# Mutations in a minibinder against a HIT domain-containing protein

The binder covers an exposed β-strand and its flanking loops on a HIT domain-containing protein from Candidatus Saccharibacteria. The strand is largely hydrophobic, while the loops carry several charged side chains. All structures and effects on binding described here are estimates from computation, not measurements.

Target sequence: MEPMKRRFLQAGPMTRKPKNEAVYQAYKKTVKSNSCAFCGFNSESPQVVREFEHFRLTHNQFGYDIWEGCKVQEQYMIVPKRHLLSMDEMNRDERAEYIDLVCAYESDGYSLYTRSPDNITKSVPHLHTHLLKLDKKRIDMVLYLRKPHILMSR

Starting binder, 69 residues: SEKEYKKELIKEIKKELNELAEEAKKLADKRGSHFIFDQELEPIDSIEELKEIEQIGKDILLKYIKENQ

A model of the two together, with the target as the first chain:
């Protein structure tokens, strides 16, 4: 294999295609730091798919393209109506509904991912659980040709 | 103009690499997997960089196709 020039290679986790990651980063620059987009949701919001007593099922506007080496086939988020920062802040009724929701979606083939408040990759402090239904085929290679680097993942 | 030449070159590169990528995708599908390919060449400023990226992309795609036929 011919050695590749280093200026065109960048190592890093691949969960969004670079173009989609760039759109997300640009969006973050326009969002006020002292506001919470999730708290602003209501039944009229385009991101809201369903409302429950304590939670909303939402789309992820900047969703993941690849998760655990598979394409993301379908994805949602379970988001509490109340501004909670961590799972242990849920009251009894919220915990009961949350467990019922995650059990229902697990039964429908979704895997769950909730970032800890200590996770430096959690960009929105408001608690949210990603629901990820993955394609049954693994990805053999991702090749994305762009400036300043070529992104290749196996 | 140089701008028009660059636009036409990008169009030609995308066409050629997309054709190779479609072959790679078909081979991956036969093996029960996925090959994901995309390109965003318009922000590249120089013709030299465009030709370099084209060659790297072509080499990778042709190698994959050869190894998976």
């Amino acid at each position: 294999m011919e050695p590749m020039k280093r200026r065109f290679l960048q190592a890093g986790p691949m969960t969004r295609k670079p173009k989609n990651e760039a759109v997300y980063q640009a969006y973050k620059k326009t969002v006020k730091s002292n506001s919470c987009a999730f708290c602003g949701f209501n039944s009229e919001s385009p991101q809201v798919v369903r409302e429950f007593e304590h939670f909303r099922l939402t789309h992820n506007q900047f969703g993941y393209d690849i998760w655990e080496g598979c394409k993301v086939q379908e994805q949602y988020m379970i988001v509490p109506k109340r501004h909670l920062l961590s799972m242990d802040e849920m009251n009894r009724d919220e915990r009961a509904e949350y467990i019922d929701l995650v059990c229902a979606y697990e039964s429908d083939g979704y895997s769950l991912y909730t970032r800890s408040p200590d996770n430096i990759t959690k960009s929105v402090p408001h608690l949210h659980t990603h629901l990820l239904k993955l394609d049954k085929k693994r990805i053999d290679m991702v090749l994305y040709l762009r400036k300043p680097h070529i992104l290749m993942s196996r | 103009s140089e701008k028009e030449y660059k636009k036409e070159l990008i169009k030609e590169i995308k066409k050629e690499l997309n054709e190779l990528a479609e072959e790679a995708k078909k081979l991956a599908d036969k093996r029960g997997s996925h090959f994901i390919f995309d390109q965003e060449l318009e922000p590249i400023d120089s013709i030299e960089e465009l030709k370099e990226i084209e060659q790297i992309g072509k080499d990778i795609l042709l190698k994959y196709i050869k190894e998976n036929q």

In the starting design, binder H34 through E40 form a strand whose backbone hydrogen-bonds to the target between R138 and L145. The binder's second helix lies alongside, with I53, I60 and L61 packing on target M141, L143 and L145.

## Q39S

Relative to the starting design, Q39S leaves the predicted association unchanged and is not kept. Glutamine and serine at this strand position both only graze target Y144 and L145, so shortening the side chain presumably costs little.

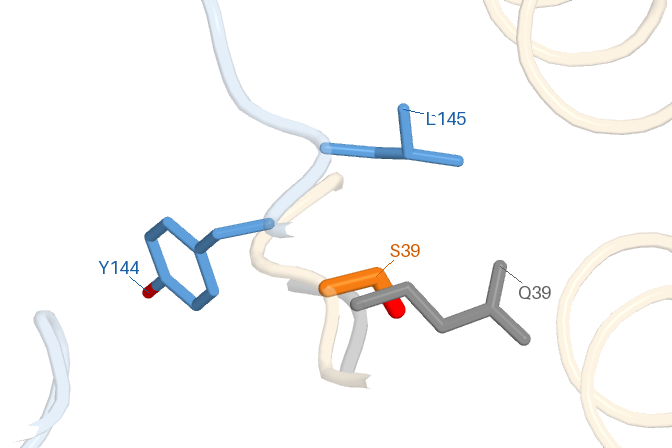
Q39S beside target Y144 and L145, with the old side chain gray, the new one orange and the target's residues blue. These views use one predicted model apiece and draw its polar contacts as dashes; the discussion ignores those that don't recur across predictions.

## Q39H

Q39H appears neutral for modelled binding. The histidine ring rests on target L145, which glutamine hardly reaches, but the added contact brings no evident benefit. The starting design remains the reference.

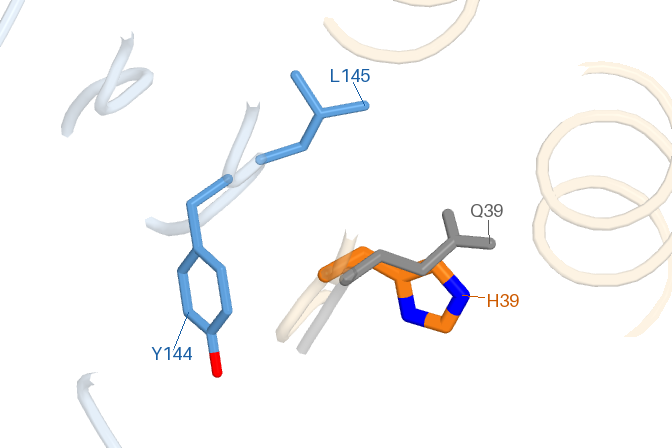
Q39H with target Y144 and L145.

## H34N+F37Y+I53Y

The mutant H34N+F37Y+I53Y is predicted to be an improved binder and becomes the best design so far. On the binder's strand, N34 keeps the histidine's contacts and adds a hydrogen bond to the backbone of target K137, while Y37 covers target L143 and L145 as phenylalanine does. In the second helix, Y53 trades contacts with target F8 and L145 for R146, K147 and I150. Binder D29 also gains a salt bridge to target K137. The benefit cannot be assigned to any one mutation.

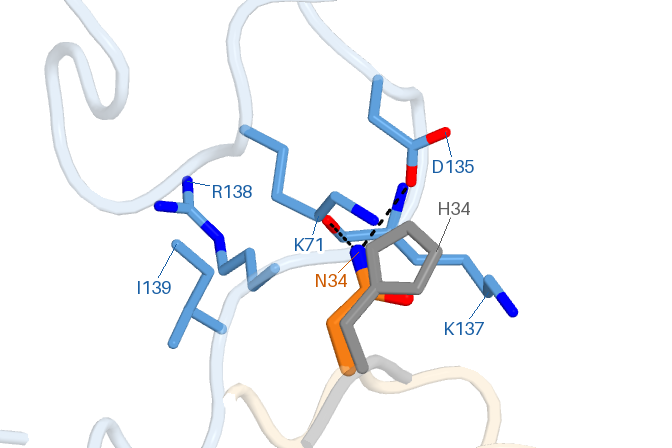
H34N among target K71, D135, K137, R138 and I139.

## D38M+Q39D+L61P

With the best design so far as the baseline, D38M+Q39D+L61P sharply lowers predicted affinity, and the model cannot place the binder reliably. Before mutation, D38 pairs through its backbone with target L143 and L145, Q39 touches L145, and L61 packs on L143. Proline probably disrupts the second helix, although the two strand mutations may also contribute.

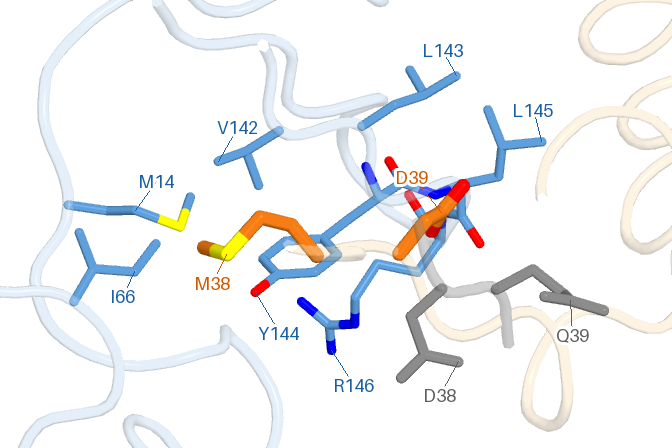
D38M and Q39D overlaid on the earlier pose, near target V142 through R146.

## S33A+I44P+Y53I

S33A+I44P+Y53I weakens the predicted association relative to the best design so far. In the binder's loops, A33 settles against target D140, but P44 loses the isoleucine's contact with target K147. I53 gives up the tyrosine's packing on target R146, K147 and I150 and only brushes L145. Either loss, or a loop stiffened by proline, could be responsible.

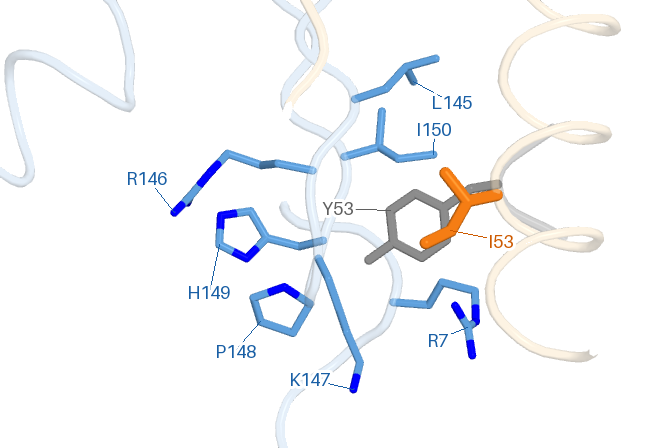
Y53I beside target R7 and L145 through I150.

## E40L

In the model, E40L appears to boost binding, and it is carried forward. Glutamate at this end of the binder's strand forms a salt bridge with target R146. Leucine instead packs on target P18, keeping the backbone hydrogen bond to L145. Binder D38 also gains contacts with target K17 and P18 and a hydrogen bond to the K19 backbone. A nonpolar side chain seems to help engage this additional target segment, which may outweigh an exposed charge pair.

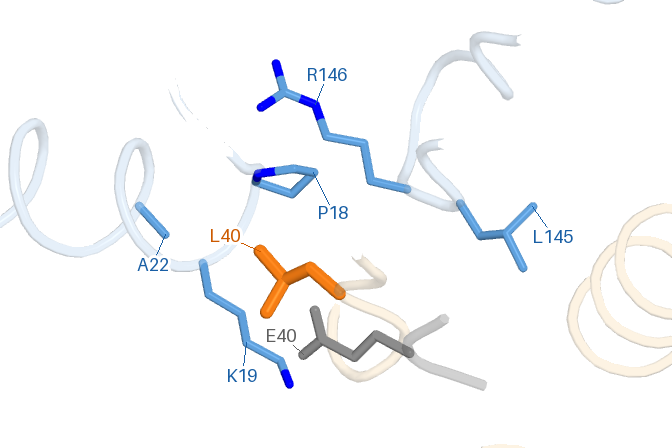
E40L with target P18, K19, A22, L145 and R146.

## S33E

The S33E mutant is computed to be equivalent to the best design so far and is not kept. Serine in this binder loop makes little contact. Glutamate forms a salt bridge with target R138 but also approaches the negatively charged D140, so attraction and repulsion may cancel.

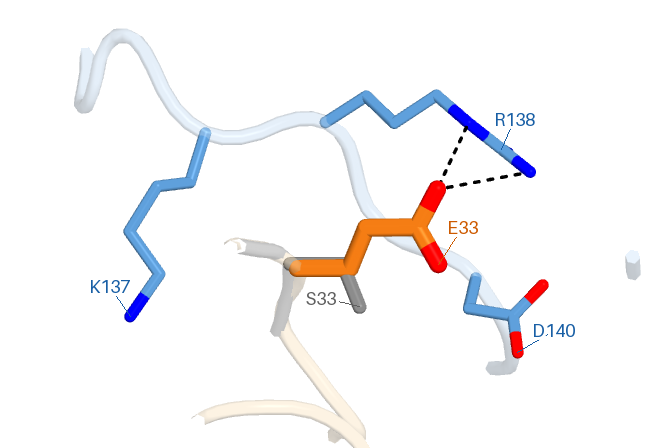
S33E near target K137, R138 and D140.

## L40I+Y53T

Against the same baseline, L40I+Y53T lowers predicted affinity. I40 still packs on target P18 and also touches K19. T53 is too short to reproduce the tyrosine's packing on target L145, R146 and I150 or its hydrogen bond to the R146 backbone. The visible losses center on position 53, but the change in branching at position 40 may matter too.

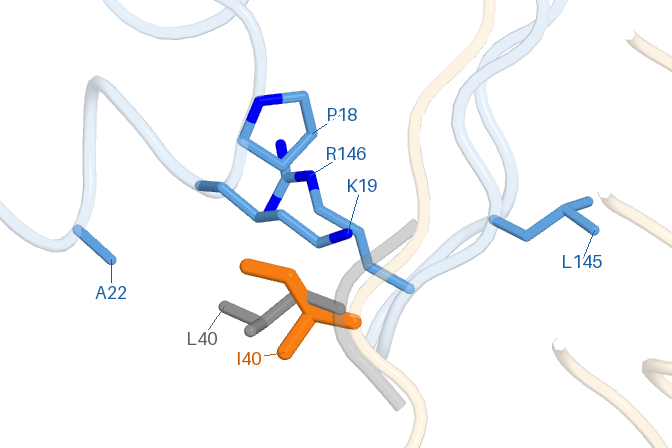
L40I with target P18, K19, A22, L145 and R146.

## K14E+Q39S

Relative to the best design so far, K14E+Q39S strengthens the predicted association, and both mutations are kept. K14, in the binder's first helix, has no stable target contact, whereas E14 forms a salt bridge with target K19. S39 leaves target L145 and hydrogen-bonds to K19, and binder L40 now also reaches target A22. Q39S alone is neutral in the starting design, so any benefit from serine probably depends on K19 lying within reach. The two contributions are not separated here.

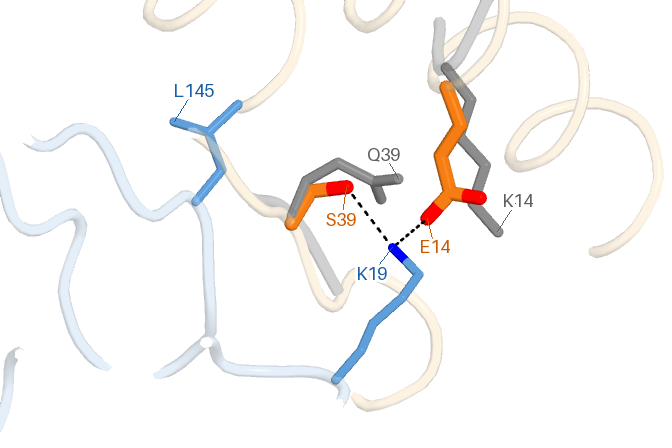
Q39S and K14E with target K19 and L145.

## N34D

N34D appears to compromise binding in the model. Aspartate gains a salt bridge with target K137, but loses the asparagine's hydrogen bond to that residue's backbone and its packing on K71. It also sits close to target D135. A neutral amide likely fits better because it can donate a hydrogen bond and is not repelled by the nearby acid.

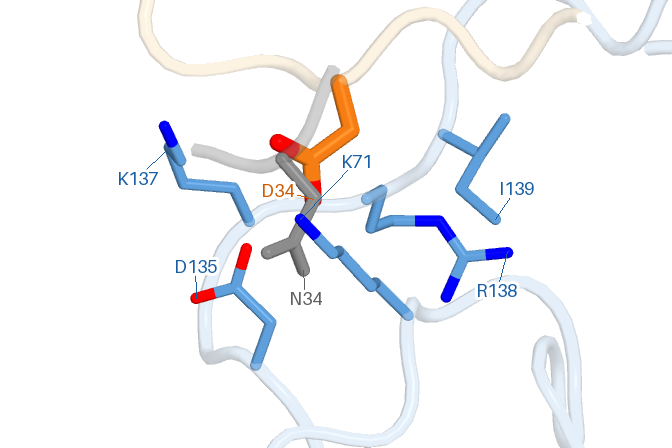
N34D among target K71, D135, K137, R138 and I139.

## D29E

The D29E mutant is expected to bind as well as the best design so far, which stays unchanged. The longer side chain in the first helix loses the salt bridge to target K137, suggesting that this pair contributes little.

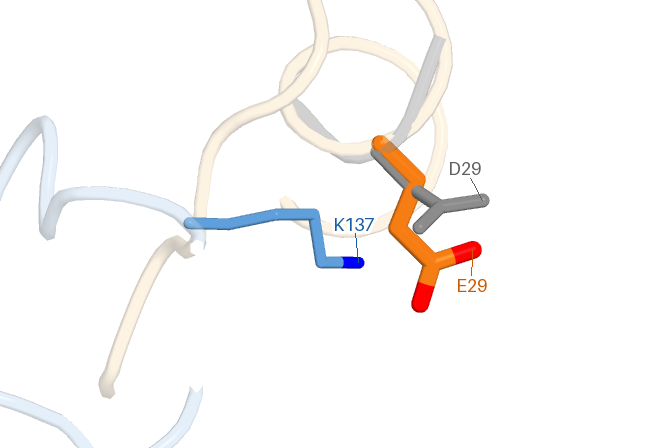
D29E beside target K137.

## N34Q+L40A+L41F

With the best design so far as the baseline, N34Q+L40A+L41F greatly lowers predicted affinity. Q34 preserves the asparagine's contacts and adds a hydrogen bond to target D135, and F41 in the binder's loop packs more fully on target L145. A40, however, touches target R146 instead of P18 and A22, and the binder's E14 and D38 lose contacts with target K19 and K17, respectively. Release of this segment is a plausible cause, although L40A is not tested alone.

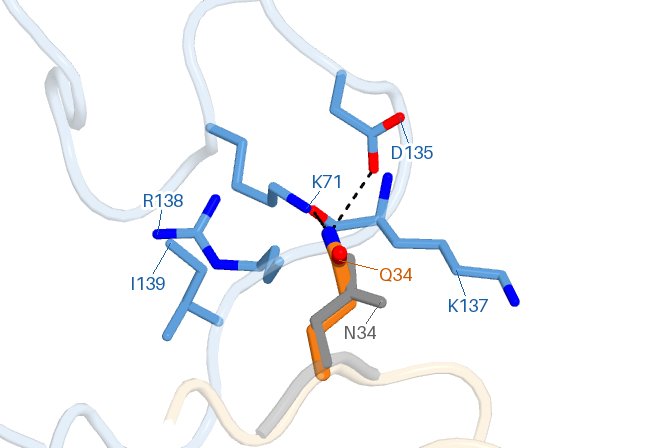
N34Q among target K71, D135, K137, R138 and I139, with the old binder overlaid on the new pose.

## G57F

G57F weakens the predicted association relative to the best design so far. Glycine in the second helix scarcely touches the target, while phenylalanine packs on L143, Y144 and L145. In exchange, binder Y37 loses target L145, Y53 loses R146, and E49 loses its salt bridge to K147. The ring appears to crowd its neighbors out of their contacts.

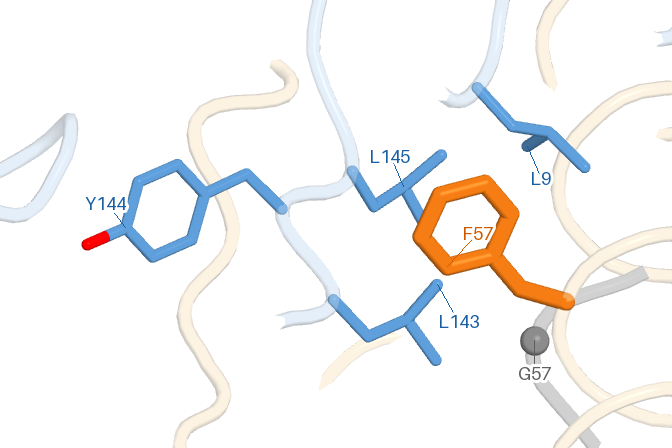
G57F with target L9, L143, Y144 and L145.

## D38M+S39F+L40E

In the model, D38M+S39F+L40E severely compromises binding. The strand keeps its backbone pairing with target L143 and L145, but M38 loses the aspartate's salt bridge and hydrogen bond to target K19. F39 turns from K19 to L145, and E40 leaves P18 and A22 for a salt bridge with R146. Binder E14 loses K19 as well. All three mutations withdraw contacts from the same target segment, which likely explains the size of the drop.

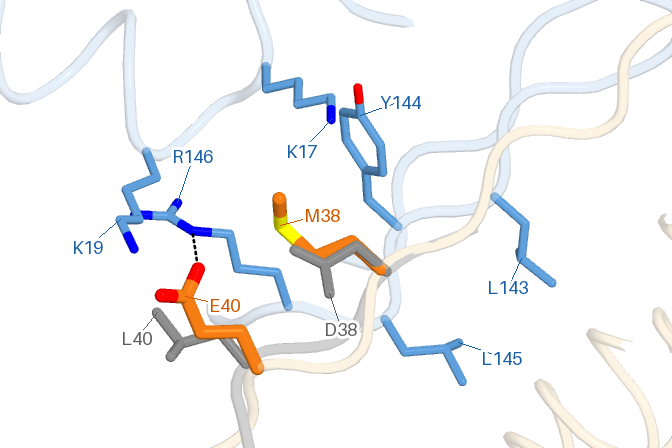
D38M and L40E near target K17, K19 and L143 through R146, with the old binder overlaid on the new pose.

## D29E+I44R+E67D

The mutant D29E+I44R+E67D is predicted to be a much poorer binder than the best design so far. E29 again loses the salt bridge to target K137, a change tolerated on its own. I44 only skims target K147, R44 makes no lasting contact, and position 67 in the second helix has none before or after. Binder E14 and D38 both lose their salt bridges to target K19, but the contacts at the mutated sites do not explain why.

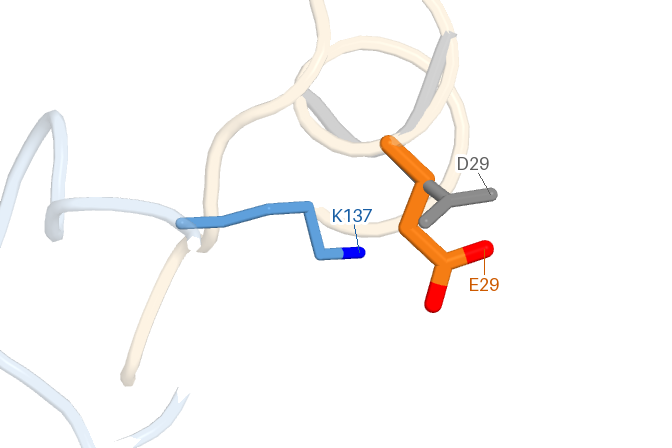
D29E beside target K137, with the old binder overlaid on the new pose.

## Y53I

Y53I keeps predicted affinity at the level of the best design so far and is not adopted. Isoleucine retains packing on target L145 but gives up I150 and R146, including the hydrogen bond. Binder F35 and L41 gain contacts with target L143 and L145, respectively, perhaps compensating. Tyrosine is therefore dispensable in this background, which cautions against attributing the earlier combined results to position 53 alone.

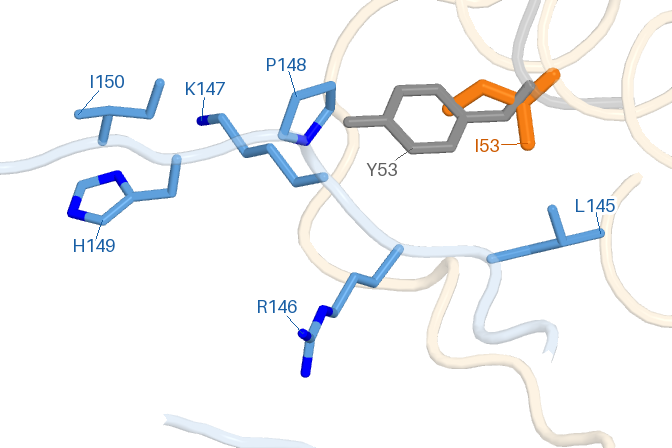
Y53I beside target L145 through I150.

## E14Y

Relative to the best design so far, E14Y does not alter the predicted association and is not kept. Tyrosine packs on target K19 in place of the salt bridge, while binder S39 loses a hydrogen bond to K19 and L40 loses target A22. Lysine offers a hydrocarbon stem as well as a charged tip, so either kind of partner may serve.

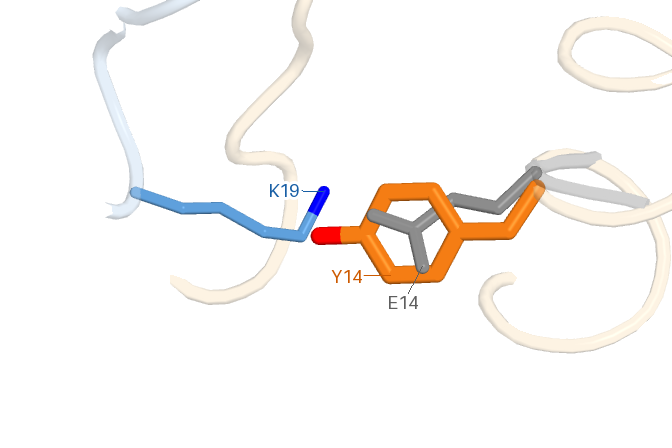
E14Y beside target K19.

## D29N+F35L+D38P

D29N+F35L+D38P appears to impair modelled binding severely, leaving no dependable placement on the target. Before mutation, D29 pairs with target K137, F35 packs on M141, and D38 bonds to both K19 and the target strand. Proline lacks a backbone amide hydrogen and would be expected to interrupt strand pairing, though the other mutations may add to the loss.

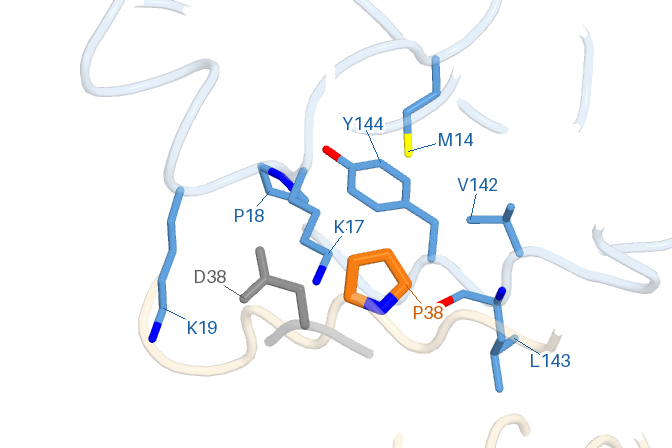
D38P near target M14, K17 through K19 and V142 through Y144.

## F35Y+D38P

The mutant F35Y+D38P is predicted to be a far weaker binder, again without a reliable pose. F35Y adds a hydroxyl to the ring that packs on target M141, while D38P removes both an acid and a backbone donor. Proline is the likelier cause, since it is shared with the preceding mutant and methionine at position 38 can preserve strand pairing. Neither mutant isolates it.

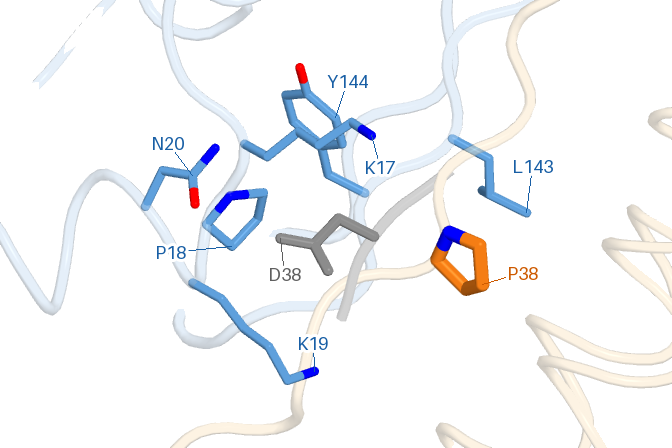
D38P overlaid on the earlier pose, near target K17 through N20, L143 and Y144.

## The resulting design

The best design overall carries K14E+H34N+F37Y+Q39S+E40L+I53Y. It is predicted to bind far better than the starting design, and its interface is modelled with confidence.

Final binder: SEKEYKKELIKEIEKELNELAEEAKKLADKRGSNFIYDSLLEPIDSIEELKEYEQIGKDILLKYIKENQ

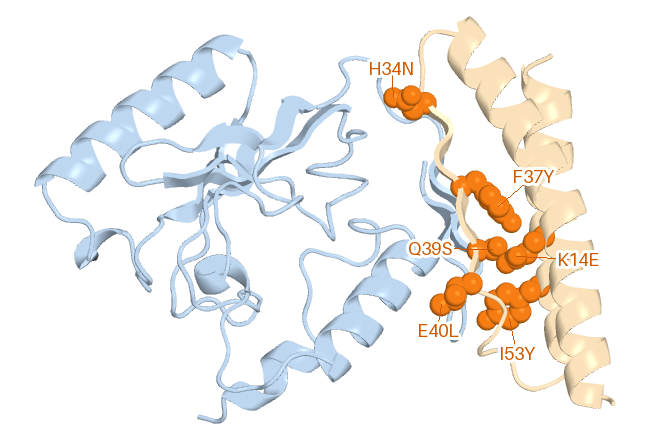
The final complex, with the target pale blue, the binder pale orange and the side chains that differ from the start as orange spheres.

## What the target wants from a binder

The predictions favor an unbroken binder strand from position 34 to 40, paired with the target backbone between R138 and L145. Hydrophobic side chains surround this pairing in the final design: binder F35, I36, Y37, I60, L61 and Y64 together cover target I139, M141, V142, L143 and L145. Position 34 prefers neutral asparagine to aspartate beside target D135. Position 53 accepts tyrosine or isoleucine against target L145, and position 57 does better as glycine than as phenylalanine.

The predictions also favor holding the target segment from K17 to A22. Leucine at binder position 40 has the clearest individual support and packs on target P18 and A22. D38 and S39 supply polar partners for target K19, which position 14 can meet with either glutamate or tyrosine.

Mutants with proline in the binder's strand or second helix, or with lost contacts to that segment, fare worst in the model. Salt bridges are a poor guide by themselves: those tried at positions 33 and 34, each beside a target aspartate, bring no predicted gain, and the one at position 29 is expendable.